# A nanobody at the surface of a GntR family regulator

The target was a GntR family transcriptional regulator from Jiangellaceae, or possibly one domain of it: MVEITTDDPRPPYVQIADDIRAQIDAGALKAGEKLPSGRELSTRYGVASMTVQRAMQLLRSEGRVVSWQGRGNFIADAGPEDSTDTAARIAWLEQAVRGLTERVDSLDARLGKADRG

The starting binder was a nanobody of 123 residues: QVQLQESGGGLVQAGGSLRLSCTASGRLPSNYIVGWFRQAPGKDREFVAAILLGAGVTDNAGSVKGRFTISRDNAKNTVYLQMNSLKPEDTAVYYCAAKPPGDSRIEEEYEYWGQGTQVTVSS

A model of the two together, with the target as the first chain:
Amino acid sequence: MVEITTDDPRPPYVQIADDIRAQIDAGALKAGEKLPSGRELSTRYGVASMTVQRAMQLLRSEGRVVSWQGRGNFIADAGPEDSTDTAARIAWLEQAVRGLTERVDSLDARLGKADRG
Amino acid sequence: QVQLQESGGGLVQAGGSLRLSCTASGRLPSNYIVGWFRQAPGKDREFVAAILLGAGVTDNAGSVKGRFTISRDNAKNTVYLQMNSLKPEDTAVYYCAAKPPGDSRIEEEYEYWGQGTQVTVSS
Repeated sequence: MVEITTDDPRPPYVQIADDIRAQIDAGALKAGEKLPSGRELSTRYGVASMTVQRAMQLLRSEGRVVSWQGRGNFIADAGPEDSTDTAARIAWLEQAVRGLTERVDSLDARLGKADRG
Repeated sequence: QVQLQESGGGLVQAGGSLRLSCTASGRLPSNYIVGWFRQAPGKDREFVAAILLGAGVTDNAGSVKGRFTISRDNAKNTVYLQMNSLKPEDTAVYYCAAKPPGDSRIEEEYEYWGQGTQVTVSS
């Protein structure tokens, strides 16, 4: 896991999400694998627990992470991650976009009351 | 809107095996949990097993741990319950159900239910 810094123009929760996403894309985190607890991630990244929660929320909204209450956060299935098959990658992206569109629609409906942090 | 249909039930001798299938009429969200419940005559419906569709992580009731395996094939919109080393006390109607994220064992949170399939284990 990379060190989170204030010299980076990205907010800390974005830096965390980008790091986890990079580990997924590189195959270091595989589908079905359990992420460390929010407390453990807070310690490892040197950030407040709310910052980790924001990062997890972002990853969940992107379809990269799925949560099971009382059991933790898990890396979601993705299409063949290392596949060179363009059709398979497009189908995977279309599913991800559909999930993100649903999230954006939900946030748009709640916009004036939500703290986007 | 999503309909669940169980199949694979039937009569089997003790010690035998059955595989139940639960097919959804449409794709469920990847963060949904699919669970199996069962209800024996004169008893309350009880949790058997569940799977988190998007990650394949499972939860099994203690009474079936080591004997039953839940799995899924997302391409077919199907969840399976492999039941091995069956005992007469496994006799029940088995229900497939699906819920949004949360505790897999809270029956009241399941939004979609199948009609059930009878499993009878004879001695």

Numbering ran sequentially along each chain rather than by an antibody scheme. The site comprised the target's strand residues V66, S67, W68, R71, F74 and I75, with nearby loops and a stretch of helix. Target W68 lay against binder I33 in CDR1, A50, L52, V57 and D59 in CDR2, and S104 in CDR3. Salt bridges joined binder D59 to target R71, and binder framework R72 to target D77.

Structures were computed rather than measured, and each outcome was a prediction drawn from the modelled interface. Every step made substitutions in the parent, the best binder so far, and they were carried forward only where stated.

## Step 1

The substitutions were N to D at position 31 in CDR1 and S to P at position 104 in CDR3. N31 had grazed target V66, and S104 had rested on target W68. Predicted binding after the change was weaker. The variant could not be placed reliably, so contacts offered no explanation, and neither substitution could be singled out.

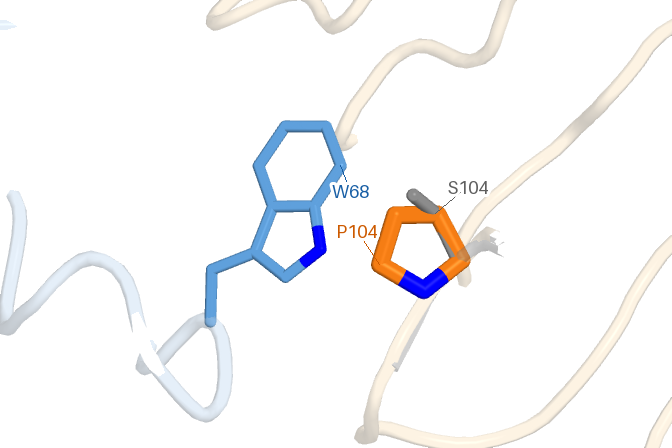
S to P at position 104 near target W68, overlaid on the parent's pose, with the old side chain gray, the new one orange and the target blue. Each close-up shows one of several predicted models, with close polar atoms joined by dashes; the description keeps to bonds found in a majority of the models.

## Step 2

This step combined S to F at position 30, G to A at position 54 and G to S at position 102, one in each CDR. S30 had brushed target V66, while the backbones of G54 and G102 had hydrogen-bonded to target D77 and W68, respectively. The substitutions left the modelled hold tighter, and the variant became the parent.

Both hydrogen bonds survived. F30 now lay against target G63, A54 against target V66 and S102 against target Q69. Added packing around intact backbone bonds probably helped, though the contributions were not separated.

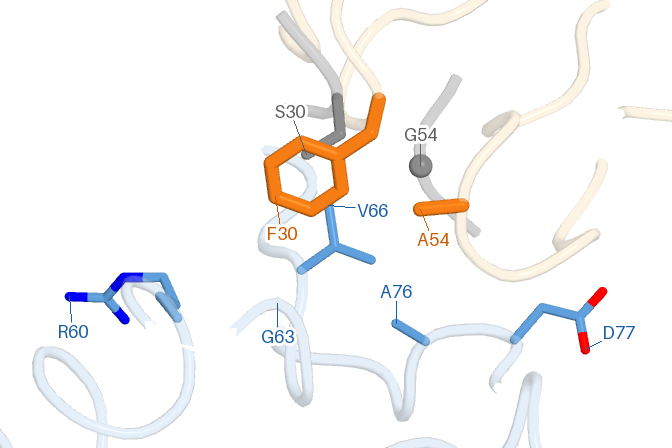
G to A at position 54 and S to F at position 30, with target G63, V66 and D77.

## Step 3

A to N at position 54 accompanied S to Y at position 104. A54 had engaged target V66 and D77, while S104 only skimmed target W68. Predicted binding trailed far behind the parent's. No dependable pose emerged, and either larger side chain might have crowded the interface.

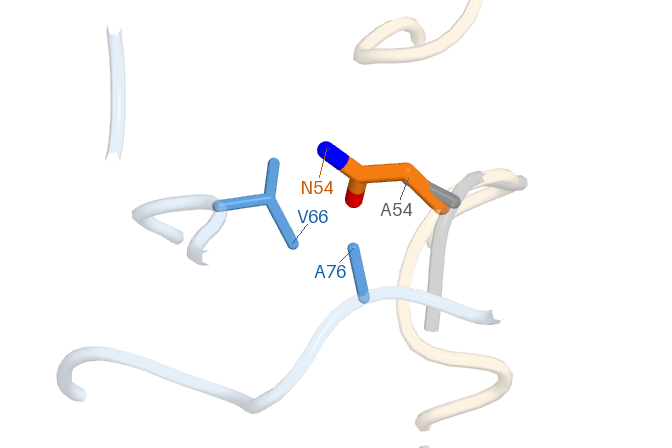
A to N at position 54, overlaid on the parent's pose beside target V66 and A76.

## Step 4

The sole substitution was A to S at position 55 in CDR2, where alanine had lightly touched target A31, G32, V66, F74, I75 and D77. In the model, it appeared to compromise binding severely. The geometry was uncertain, but a hydroxyl in such close quarters may have lost water without gaining a hydrogen-bond partner.

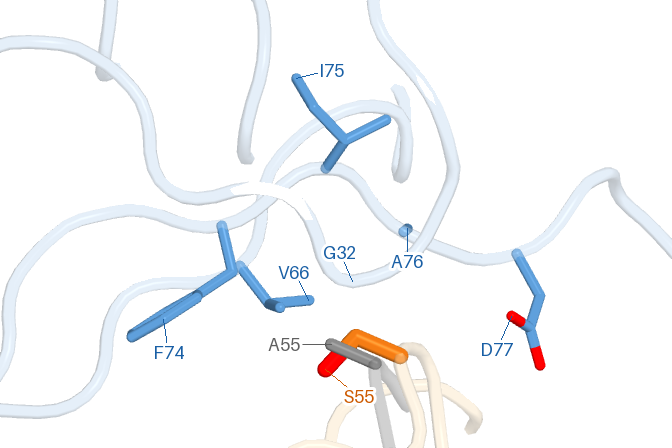
A to S at position 55 among target G32, V66, F74, I75 and D77.

## Step 5

L to F at position 52 came with A to S at position 54. Both old side chains had met target V66, and L52 also reached target W68. The variant was predicted to bind far less strongly than the parent. Its placement was unresolved, leaving the ring's bulk and the serine's polarity as possible causes.

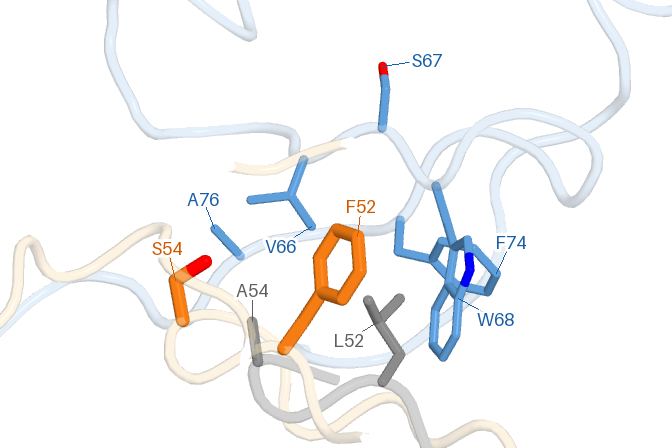
L to F at position 52 and A to S at position 54, with target V66, W68 and F74.

## Step 6

S to P at position 104 was tried alone, replacing a serine at the fringe of target W68. The computed outcome was positive for binding, and the variant became the parent.

P104 packed against target W68 and R71, while binder D59 shifted its packing from that tryptophan to that arginine. Proline probably supplied a nonpolar surface and stiffened CDR3. In hindsight, D31 was the likelier liability in step 1, although the parents differed.

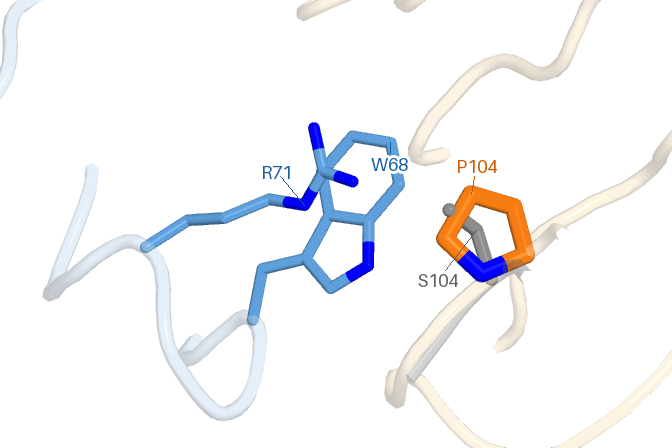
S to P at position 104 beside target W68 and R71.

## Step 7

A to L at position 55 was paired with P to M at position 101 in CDR3. A55 had bordered target G32, F74 and their neighbors. P101 had lain on target S67 and W68, sharing a backbone hydrogen bond with target Q69. Predicted binding afterward was much weaker, with no trustworthy pose. Leucine may have overfilled its space, or methionine may have loosened the loop.

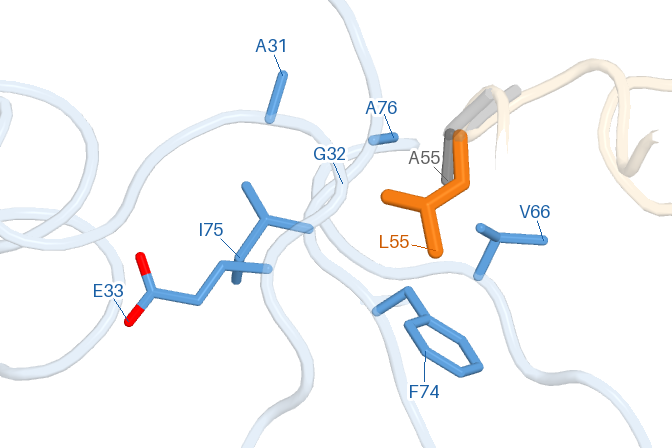
A to L at position 55, overlaid on the parent's pose near target G32, V66 and F74.

## Step 8

The substitutions were F to Y at position 30, L to I at position 52 and A to S at position 54. On the target, F30 had covered G63 and A76, L52 had met V66 and W68, and A54 had engaged V66 and D77. The changes left the predicted hold far looser. No reliable contacts were available to explain this, although S54 was shared with step 5.

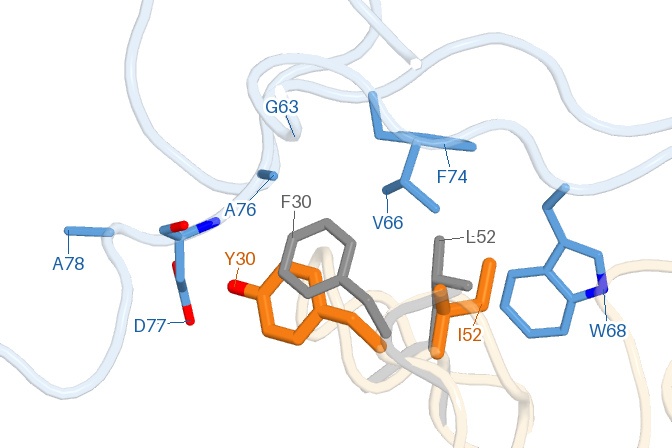
F to Y at position 30 and L to I at position 52, overlaid on the parent's pose near target G63, V66, W68 and A76.

## Step 9

CDR2 received L to V at position 52, A to V at position 55 and V to L at position 57. L52 had spanned target V66 and W68, V57 had met target G32, W68 and F74, and A55 had made glancing contacts nearby. Computed binding fell far short of the parent's, and the pose was uncertain. All three residues stayed nonpolar, suggesting that shape mattered as well as hydrophobicity.

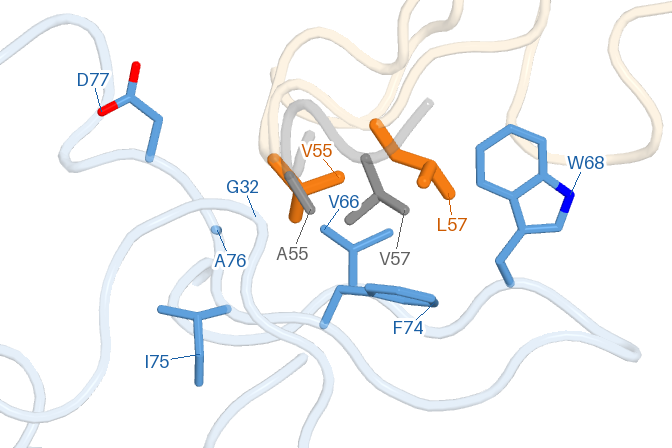
A to V at position 55 and V to L at position 57, with target G32, W68 and F74.

## Step 10

CDR1 received F to Y at position 30 and I to F at position 33. F30 had covered target G63 and A76, and I33 had abutted target W68. The pair appeared to compromise predicted binding greatly.

Y30 only grazed its partners. F33 still met target W68, and binder D59 moved its packing there from target R71, but binder L52 and P101 lost theirs on the tryptophan. The added ring may have wedged them away.

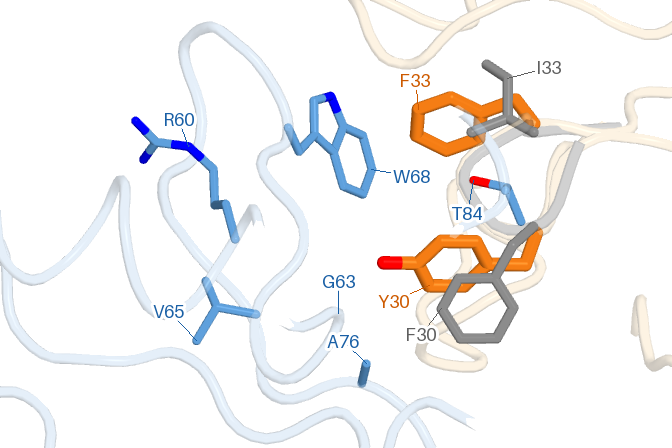
F to Y at position 30 and I to F at position 33 near target G63, W68 and A76, with the parent overlaid on the new pose.

## Step 11

A to L at position 50 joined V to I at position 57. A50 had just reached target W68, while V57 had rested on target G32, W68 and F74. The modelled variant seemed to bind much less strongly than the parent. It found no convincing pose, perhaps because there was little room for added bulk around the tryptophan.

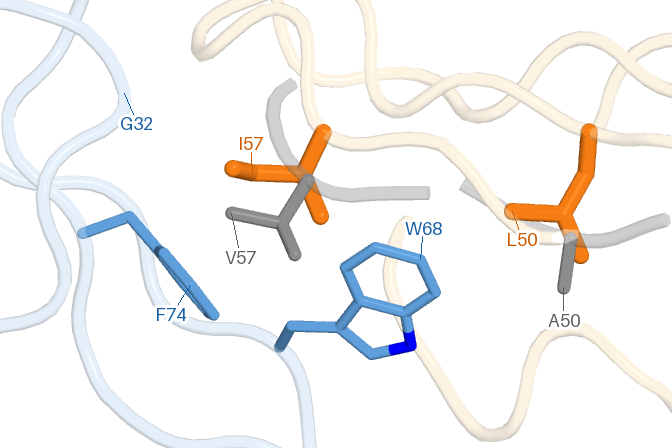
V to I at position 57 and A to L at position 50, with target G32, W68 and F74.

## Step 12

This step made N to V at position 31, D to N at position 59 and R to F at position 105. N31 had brushed target V66. D59 had formed the salt bridge with target R71, near which R105 placed a like charge. The computed outcome was strongly negative for binding.

V31 packed against target V66 and N59 against target W68, while F105 made no lasting contact and F30 left target G63. Losing the salt bridge plausibly outweighed any relief of repulsion, though it was not tested alone.

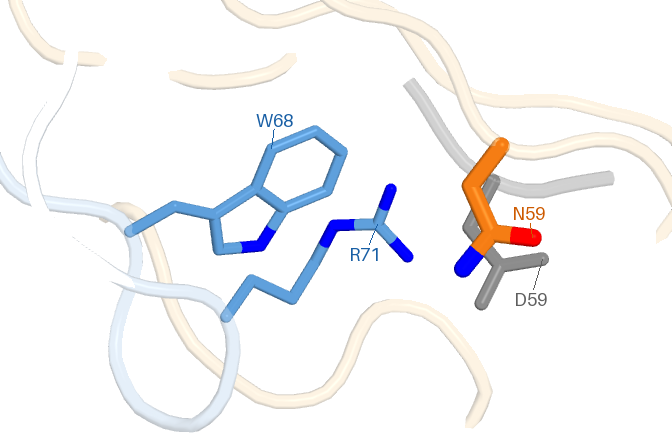
D to N at position 59 beside target W68 and R71.

## Step 13

A to N at position 55 replaced the methyl group lying near target G32, V66 and F74. Predicted binding after the substitution was far weaker, and no pose was secure. Serine, leucine and valine had also featured in large losses, suggesting that this niche accepted little beyond alanine, whatever the polarity.

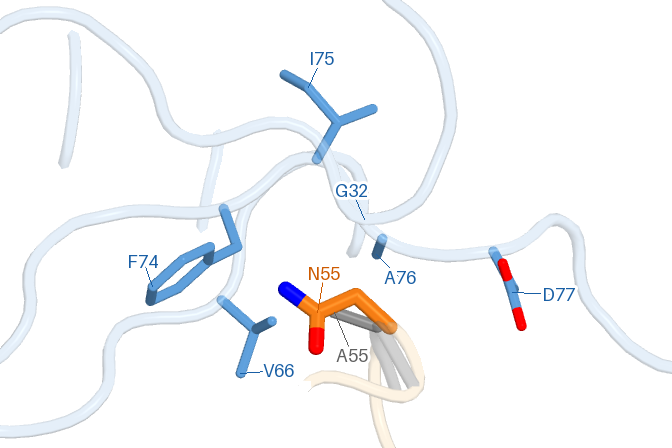
A to N at position 55, overlaid on the parent's pose near target G32, V66 and F74.

## Step 14

P to R at position 101 replaced the residue that lay on target S67 and W68 and bonded to the backbone of target Q69. It left the expected hold much looser, with the geometry unsettled. As with methionine earlier, a long, flexible chain probably could not reproduce proline's compact fit and backbone restraint.

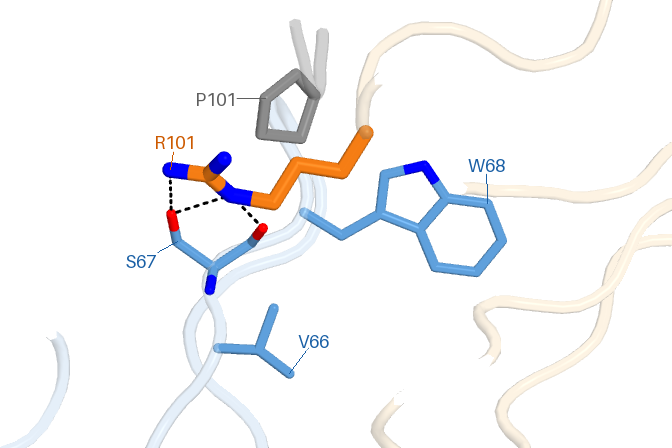
P to R at position 101 beside target V66, S67 and W68.

## Step 15

I to F at position 33 was tried alone, at a residue that had flanked target W68. Predicted binding trailed the parent's by a wide margin. No firm pose emerged, but the ring was probably too bulky, and it could have sufficed for the loss in step 10.

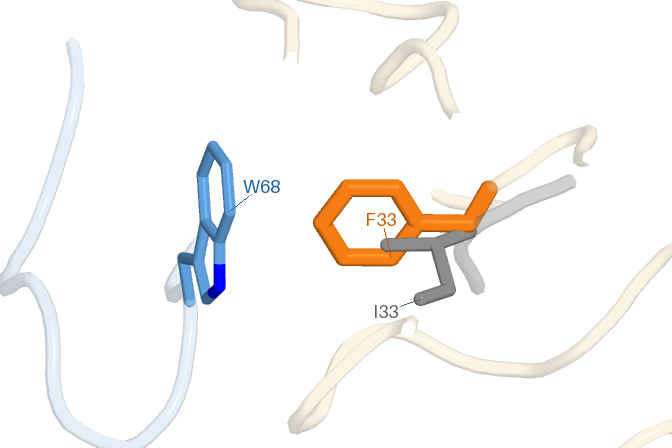
I to F at position 33 beside target W68.

## Step 16

CDR3 received K to G at position 99 and E to R at position 107. Neither old residue had touched the target consistently. The pair appeared to boost predicted binding, and the variant became the parent.

Neither new residue made steady contact, and binder S102 lost its packing on target Q69, so contacts did not explain the gain. An indirect effect on loop shape or charge was possible.

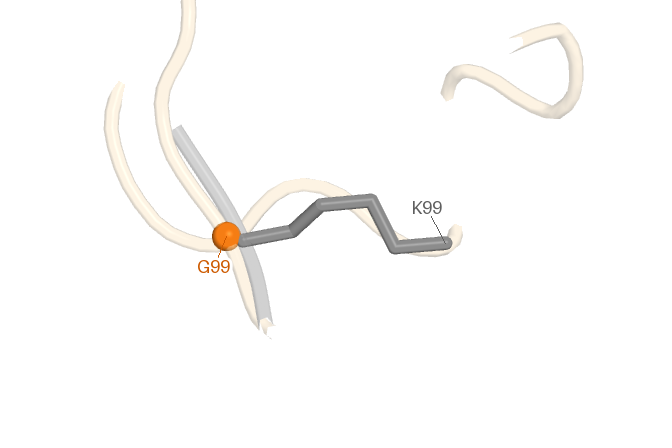
K to G at position 99, with the parent overlaid on the new pose and no target residue near enough to draw.

## Step 17

F to Y at position 30 was combined with V to I at position 57. F30 had covered target G63 and A76, and V57 had met target G32, W68 and F74. The variant was predicted to bind less strongly than the parent.

Y30 kept target G63 and hydrogen-bonded to the backbone of target R60, but gave up target A76. I57 kept both aromatic partners but lost target G32. The new bond apparently did not repay the lost packing.

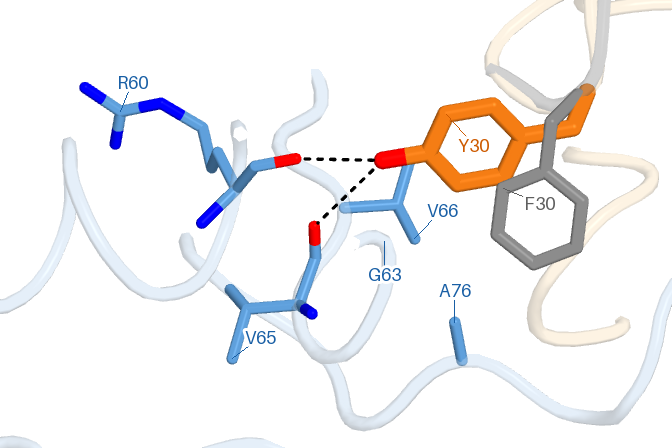
F to Y at position 30 near target R60, G63 and A76, with the parent overlaid on the new pose.

## Step 18

R to N at position 27 in CDR1 accompanied S to N at position 102. R27 had leaned on A91 in a target helix, and the backbone of S102 had bonded to target W68. The computed outcome was about flat for binding, and the parent was retained. N27 lost the helix contact, which was probably dispensable, while N102 kept the bond, which required no particular side chain.

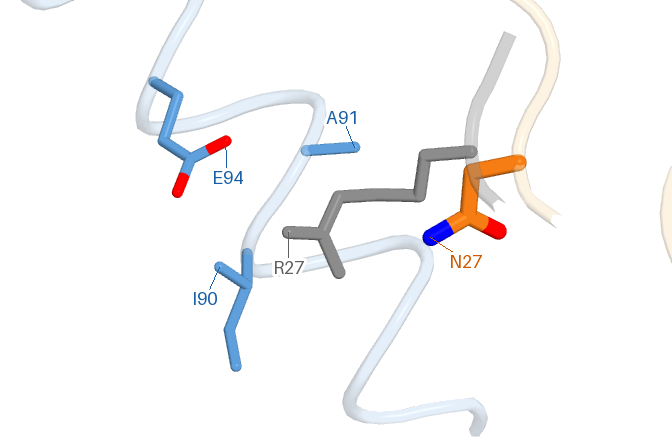
R to N at position 27 near target I90, A91 and E94.

## Step 19

F to E at position 30 replaced the ring lying over target G63 and A76. Predicted binding after the substitution was weaker. E30 made no persistent contact, probably because a carboxylate preferred water to the small, uncharged residues that phenylalanine had covered.

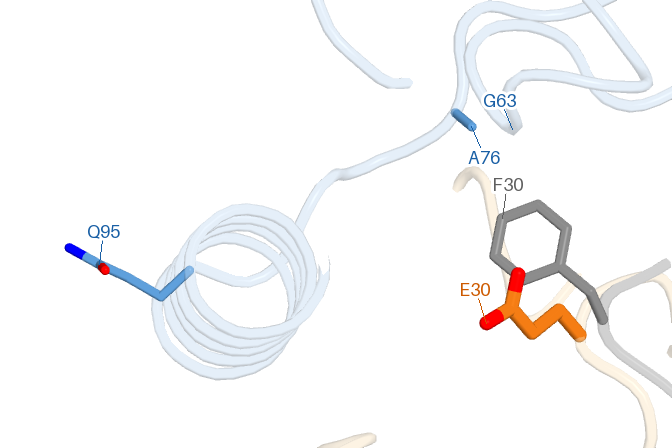
F to E at position 30 near target G63, A76 and Q95.

## The resulting design

The best design arose in step 16 and was predicted to bind far better than the start, through a confidently modelled interface. It carried F30, A54 and S102 from step 2, P104 from step 6, and G99 and R107 from step 16.

Its sequence was: QVQLQESGGGLVQAGGSLRLSCTASGRLPFNYIVGWFRQAPGKDREFVAAILLAAGVTDNAGSVKGRFTISRDNAKNTVYLQMNSLKPEDTAVYYCAAGPPSDPRIREEYEYWGQGTQVTVSS

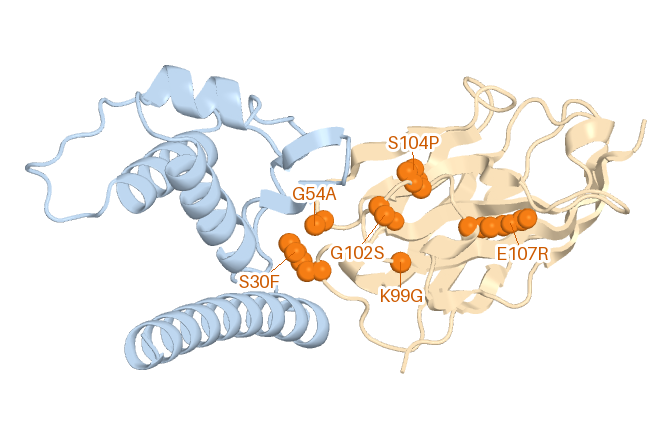
The final complex, with the target pale blue, the binder pale orange and side chains differing from the start as orange spheres.

## What the predictions favored

The predictions favored a close, largely aliphatic enclosure of target W68, built from binder I33, A50, L52, V57, P101 and P104. Single substitutions supported isoleucine at 33 and proline at 101 and 104, whereas evidence for the others came from combinations. Beside this core, they favored alanine at binder positions 54 and 55, and phenylalanine at 30 over target G63 and A76.

The favored polar contacts were salt bridges from binder D59 to target R71 and from binder R72, never varied, to target D77. Backbone hydrogen bonds tied binder positions 54, 101 and 102 to target D77, Q69 and W68, respectively. Binder positions 27 and 102 seemed tolerant, and G99 with R107 helped for reasons the contacts did not reveal.

The predictions disfavored anything tried larger than alanine at 55, an aromatic ring at 33, loss of proline at 101 and glutamate at 30. Variants that placed tyrosine at 30, neutralized D59 or reshaped the nonpolar residues of CDR2 also fared worse, though always with several substitutions at once. Around the target's tryptophan, the models preferred compact, closely fitted side chains to added bulk.